Interface mutations in a minibinder against a bacterial WG repeat-containing protein

The target is a bacterial WG repeat-containing protein.

Target sequence: MKRMALFLISLSLLGATHVYAQSPKDLGDLMRRGNVYLDADTREVYTGPVFARFGEGVISETGVLENGKKDGRYEYFYLSSRVRMIETYSAGILDGPTETYFKNEQLADKGSYREGEWDGPYEAYWVRGWLAERGDWTLGERCGDWISFGQTIMYPACPN

Starting binder sequence: MDLLSEFTKEEIAQGKAAFKFVEKMKGVNLKLPDETLREFLEMRKKGASHAEKEAFFEKLIAKA

A model of the two together, with the target as the first chain:
């Protein structure tokens, strides 16, 4: 009796790992051509994991380049290695969830981008955890009711 | 020269109220020349993160 099912499972799993099997590259070691990162040796657009460091060698940034552009989740760090910011990119443009944090690990803001603009629910907090702002964005414009710096502000209704 | 000409009266009032709120919350007095208010209003219009806006206020407080 042949063990064909085990081979098929193994082949499927192996196919999924190739894009990100390589060691991460330092963004500072890549070449830039316009808005695209290239491997400095091969001069090909780079696809794969990347990082950056502070001058002290501590990781400042991690993520992935796809066809030389930021893609997916990017994490940025304080010198303490605590998370400072999480962003989501699509083809080099902010698109998707974003969160920022204070050094004490408290949430500072949370929202989403669409095609480089704020879009959807948004909330922000002072460093001690008090609400600073809450409302909705529609492609870079505030809409609906907001709480902002201790005040209620009524903007035009959000489009459906 | 009117540094605030690109903002509506409502935007200007909301920016001033934000400064009053921060003064009350932090227990400080802040100087608010038009240049400083303009900088905050531009950050607000661009949707700068709250961490960036808090850093802006912390710099002002350090000078106060």
């Amino acid at each position: 009796m042949k063990r064909m099912a085990l081979f098929l499972i193994s082949l499927s799993l192996l196919g999924a790992t190739h894009v990100y099997a390589q060691s991460p590259k330092d963004l500072g070691d890549l070449m830039r051509r316009g808005n695209v990162y290239l491997d400095a040796d091969t001069r090909e657009v780079y696809t794969g994991p990347v990082f950056a460091r502070f001058g002290e060698g501590v990781i400042s940034e991690t993520g992935v380049l796809e066809n030389g552009k930021k893609d997916g989740r990017y994490e940025y760090f304080y010198l303490s290695s605590r998370v400072r910011m999480i962003e989501t990119y699509s083809a080099g443009i902010l698109d998707g969830p974003t969160e920022t944090y204070f050094k004490n690990e408290q949430l500072a803001d949370k929202g989403s981008y669409r095609e480089g603009e704020w879009d959807g629910p948004y909330e922000a907090y002072w460093v001690r955890g008090w609400l600073a702002e809450r409302g909705d964005w529609t492609l870079g414009e505030r809409c609906g009711d907001w709480i902002s710096f201790g005040q209620t502000i009524m903007y035009p209704a959000c489009p459906n | 020269m009117d540094l605030l000409s690109e903002f509506t009266k409502e935007e200007i009032a909301q920016g001033k109220a934000a400064f009053k709120f921060v003064e009350k919350m932090k227990g400080v007095n802040l100087k608010l020349p038009d240049e400083t208010l303009r900088e905050f209003l531009e950050m607000r219009k661009k949707g700068a993160s709250h961490a960036e806006k808090e850093a802006f206020f912390e710099k002002l407080i350090a000078k106060a």

All structures and effects on binding described here are computed, and none has been measured.

1. The binder mutation F21Q leaves predicted binding essentially unchanged. In helix 1, F21 rests against target W126, F149 and G150. Glutamine gives up G150 but reaches target W130 and forms hydrogen bonds with W126 and the L131 backbone, while binder R44 loses its hydrogen bonds to target R142 and Y155. Gains and losses may cancel, and the starting sequence remains the working design.

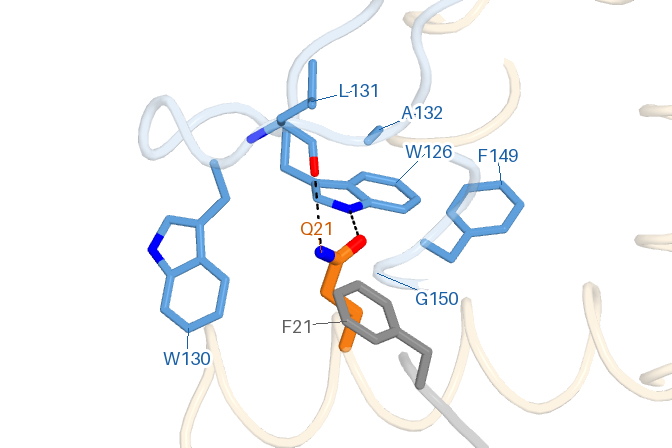
F21Q near target W126, W130, L131 and F149, with the old side chain in gray, the new one in orange and target residues in blue. Dashes in these pictures mark polar contacts in a single prediction; the text goes by what most predictions agree on, which may be fewer bonds.

2. M25Q scores about level with the working design and is not kept. This helix 1 position trades methionine's contact with target W126 for glutamine's contact with W130. Both side chains are flexible enough to lie against a tryptophan ring, which may make the exchange an even one.

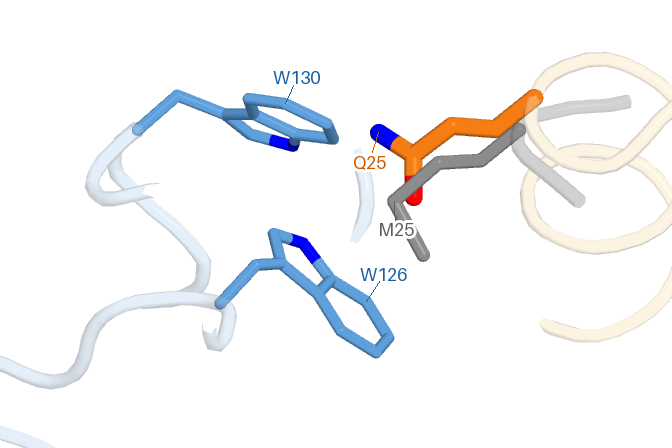
M25Q beside target W126 and W130.

3. Together, F21L and E54D greatly reduce predicted binding. Both original residues touch target W126, with F21 also meeting F149 and G150, and E54, in helix 3, meeting F102. The smaller replacements may fall short of this aromatic surface, but the variant cannot be placed reliably on the target, and neither mutation is tested alone.

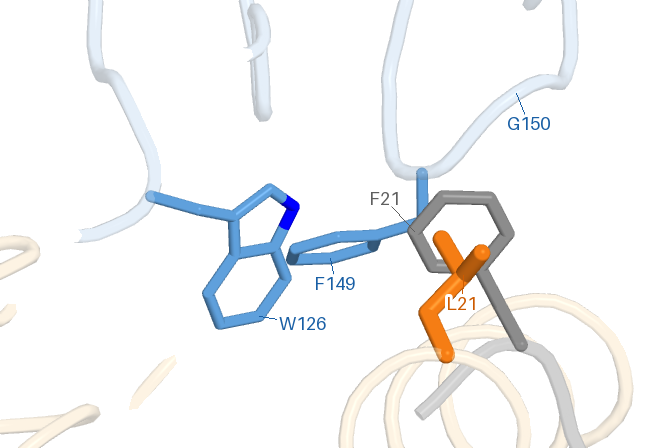
F21L with target W126, F149 and G150.

4. R44E is predicted to impair binding. From helix 2, R44 forms a salt bridge with target E133, hydrogen bonds with S148 and Y155, and a backbone hydrogen bond with R142, despite their like charges. The variant's binding mode is uncertain, but glutamate plausibly lacks the reach for this network and is repelled by target E133.

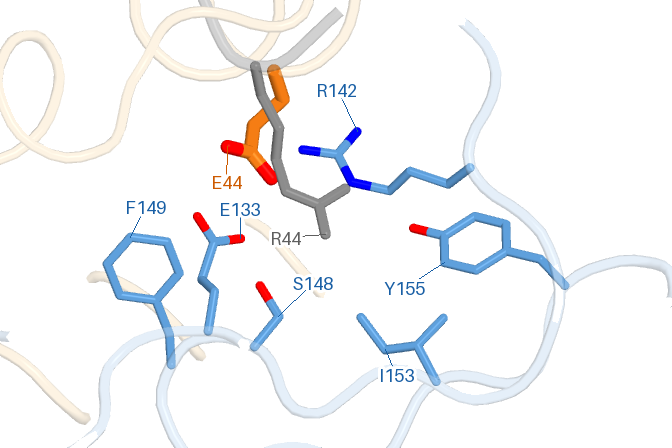
R44E among target E133, R142, S148 and Y155.

5. A18M improves predicted binding and is carried forward into the working design. Both alanine and methionine touch target F149 from helix 1, and binder E54 loses its contact with target W126. No new partner accounts for the gain, although the longer nonpolar side chain may cover the F149 ring more fully.

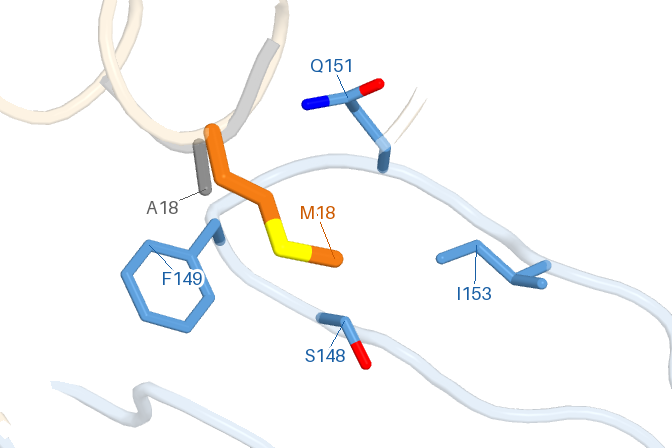
A18M beside target S148, F149, Q151 and I153.

6. The variant combining Q14H and F21N scores below the working design. In helix 1, H14 keeps glutamine's contact with target I153 and also lies against Q151. Binder N21 forms hydrogen bonds to the backbone of target F149 and G150 but loses phenylalanine's packing against W126 and F149. Glutamine preserves that packing in variant 1, so its loss is a plausible cause, though Q14H may contribute.

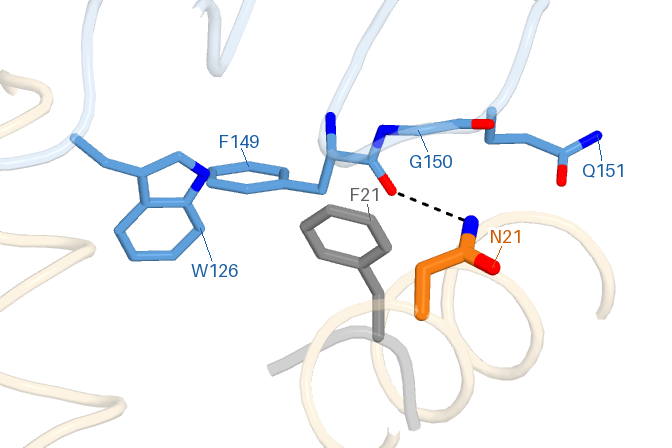
F21N with target W126, F149, G150 and Q151.

7. With Q14F, predicted binding is much weaker. Q14 sits against target I153 and shares a backbone hydrogen bond with Q151. A rigid, bulky ring may fit poorly there, but the modelled complex is too uncertain to show this.

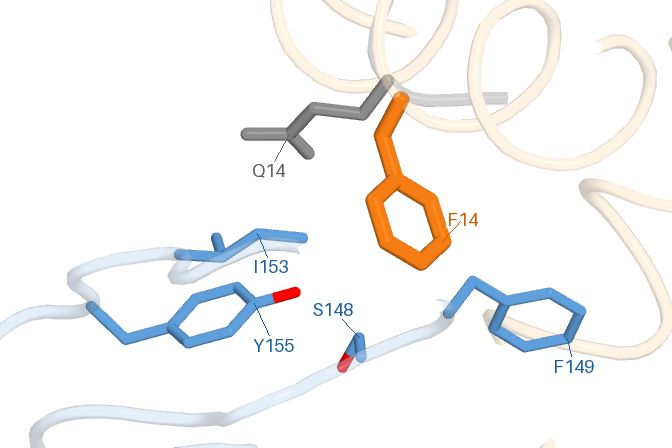
Q14F overlaid on the earlier design's pose, near target S148, F149, I153 and Y155.

8. The pair M25E and R44T scores far below the working design and yields no dependable model of the complex. Glutamate puts a charge where M25 meets target W126, and threonine is probably too short to replace arginine's bonds to target E133, S148 and Y155. The two effects cannot be separated.

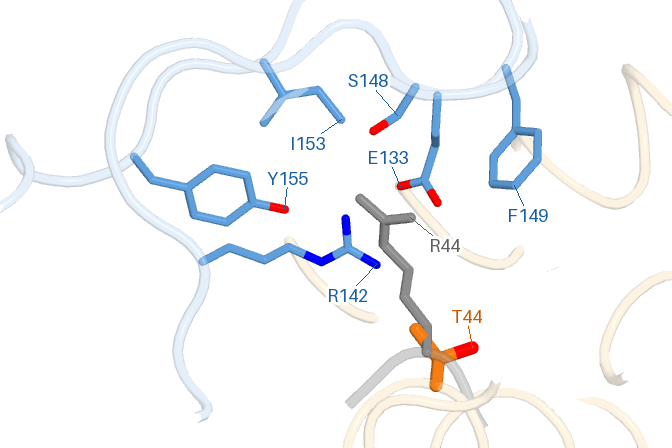
R44T near target E133, R142, S148 and Y155.

9. R44E, now made in the design carrying M18, sharply reduces predicted binding. Again the binder has no well-defined placement. The agreement with variant 4 suggests that the polar patch around target E133 and Y155 suits a long hydrogen-bond donor better than an acid, even with positively charged target R142 nearby.

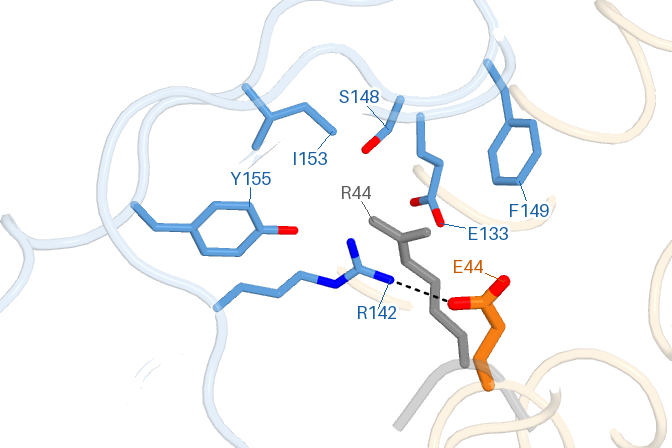
R44E with target E133, R142, S148 and Y155.

10. Combining M25Q with R44Q is predicted to impair binding severely, and the new contacts cannot be assigned with confidence. Because M25Q alone is neutral in the starting sequence, R44Q is the likelier cause. Glutamine can donate hydrogen bonds, but it has neither the length nor the charge of arginine.

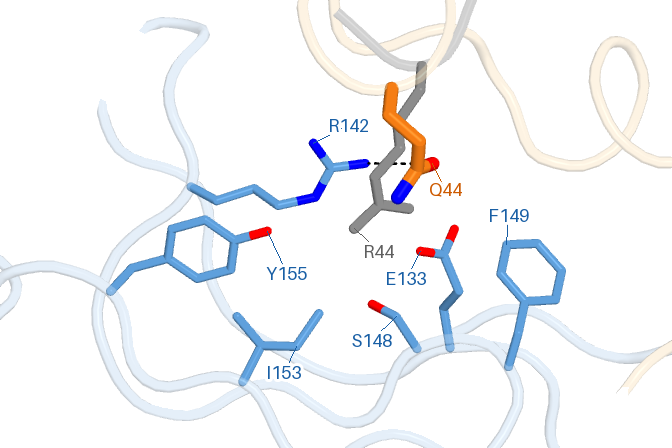
R44Q beside target E133, R142, S148 and Y155.

11. H50F scores above the working design and is retained alongside M18. In helix 3, H50 makes a backbone hydrogen bond with target D109 and touches A124, W126 and A132. Phenylalanine preserves these interactions and adds packing against target D109, Y125 and F149. Its slightly larger, nonpolar ring appears to fill this mostly hydrophobic site better.

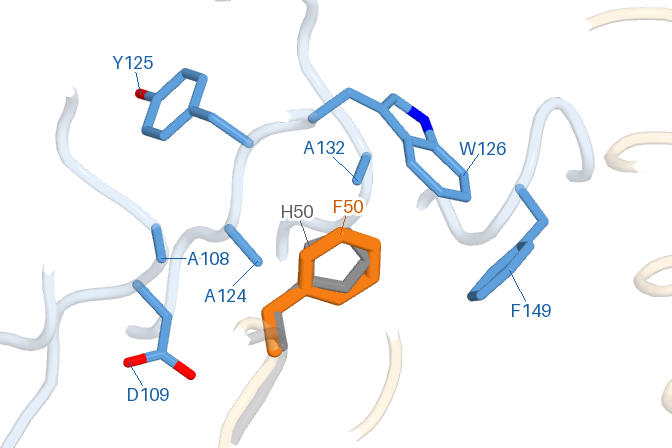
H50F among target D109, A124, Y125, W126, A132 and F149.

12. Predicted binding is stronger with A51F and E54H, and both enter the working design. Whereas A51 touches only target F102, F51 also reaches T100 and A108 and forms a backbone hydrogen bond with D109. H54 keeps glutamate's contact with target F102 and recovers W126, while binder F50 gains target F102, Y122 and E133. Broader packing along helix 3 probably explains the gain, though neither mutation can be credited alone. Meanwhile, binder F40 leaves target F149 and binder R44 loses its salt bridge to target E133, so that bridge may not be arginine's only contribution.

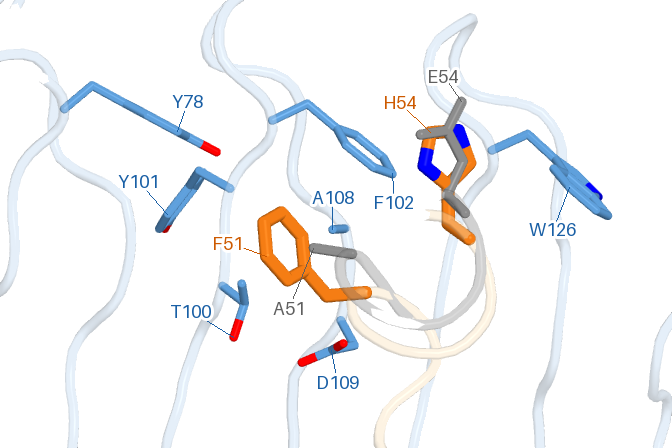
A51F and E54H with target T100, F102, A108, D109 and W126.

13. F50K with F57W makes predicted binding far weaker, leaving no trustworthy arrangement of the two chains. Lysine would bring a charge into the site that F50 fills among target A124, W126, A132 and F149. Tryptophan might crowd target F149, which F57 touches from helix 3. Either mutation could be responsible.

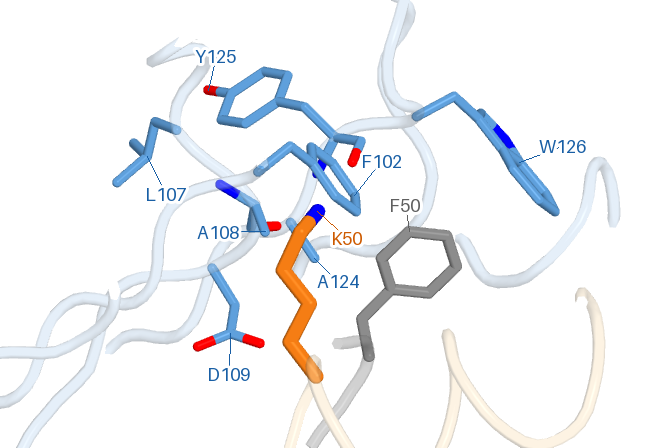
F50K overlaid on the earlier design's pose, near target F102, D109, A124, Y125 and W126.

14. The variant carrying M18K and F50W scores far below the working design. M18 and F50 both contact target F149, so the mutations would introduce charge and bulk around the same ring. That may disrupt packing, but the variant's contacts are too uncertain to interpret.

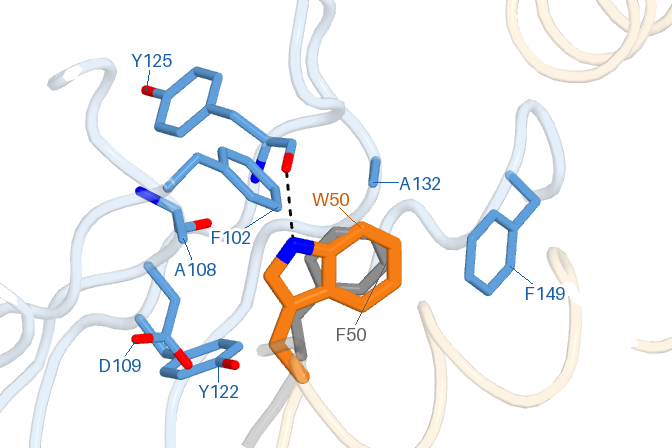
F50W near target F102, D109, Y122, Y125, A132 and F149.

15. F50W alone reduces predicted binding. Tryptophan stays in the site, gaining target A108 and a hydrogen bond to the Y125 backbone, but loses phenylalanine's interactions with F102, Y122 and E133. Backbone hydrogen bonds from binder G47 to target W118 and from binder F51 to target D109 also disappear, suggesting that the larger ring shifts its neighbors. The steeper decline in variant 14 implies an additional cost from M18K.

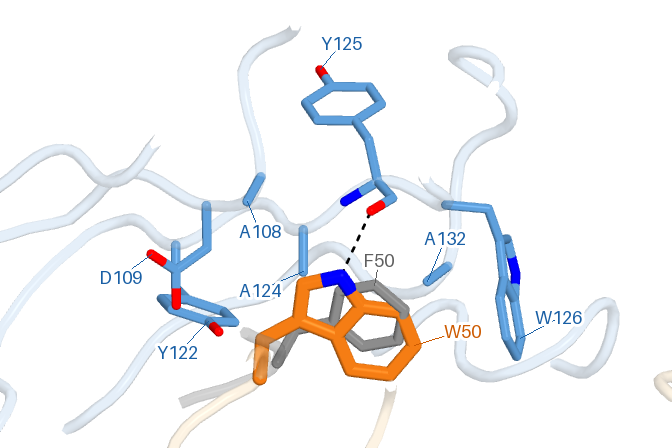
F50W with target A108, D109, Y122, A124, Y125 and W126.

16. M18L is predicted to impair binding greatly. Leucine touches target F149, as methionine does, and adds S148. Elsewhere, binder Q14 loses its backbone hydrogen bond with target Q151, and binder F50 loses contact with target E133. These modest changes do not explain so large an effect, though branched leucine may adapt less readily than methionine.

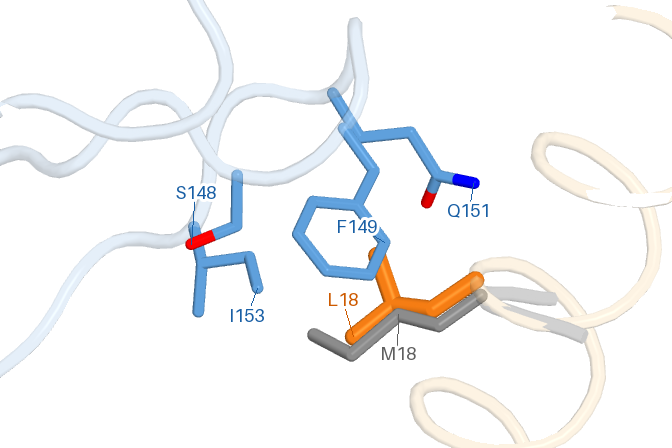
M18L beside target S148, F149, Q151 and I153.

The best design is variant 12, which carries A18M, H50F, A51F and E54H. It scores far above the starting design, and its interface is predicted with confidence.

Final binder sequence: MDLLSEFTKEEIAQGKAMFKFVEKMKGVNLKLPDETLREFLEMRKKGASFFEKHAFFEKLIAKA

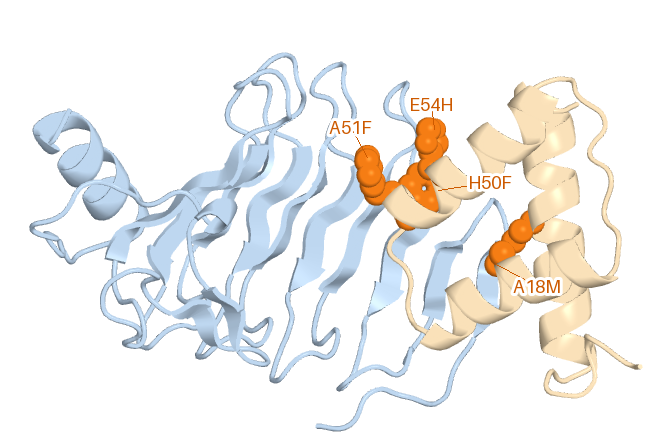
The final complex, with the target in pale blue, the binder in pale orange and side chains that differ from the start as orange spheres.

Against this target, the predictions favor closely fitted nonpolar side chains around its F102, W126 and F149. In binder helix 3, they prefer phenylalanine at position 50 over histidine or tryptophan, with F51 and H54 favored as a pair. In helix 1, they prefer methionine at position 18 over alanine or leucine, and glutamine at 14 over phenylalanine. Positions 21 and 25 each tolerate glutamine in the starting sequence, without benefit. At the polar patch formed by target E133, R142 and Y155, the predictions favor keeping the long, positively charged binder R44, since every variant that replaces it scores lower.

The clearest changes to avoid are glutamate at binder position 44, leucine at 18, phenylalanine at 14 and tryptophan at 50. Lysine at 18 or 50, leucine or asparagine at 21, and shorter neutral residues at 44 also appear unfavorable, although that evidence comes only from paired mutations.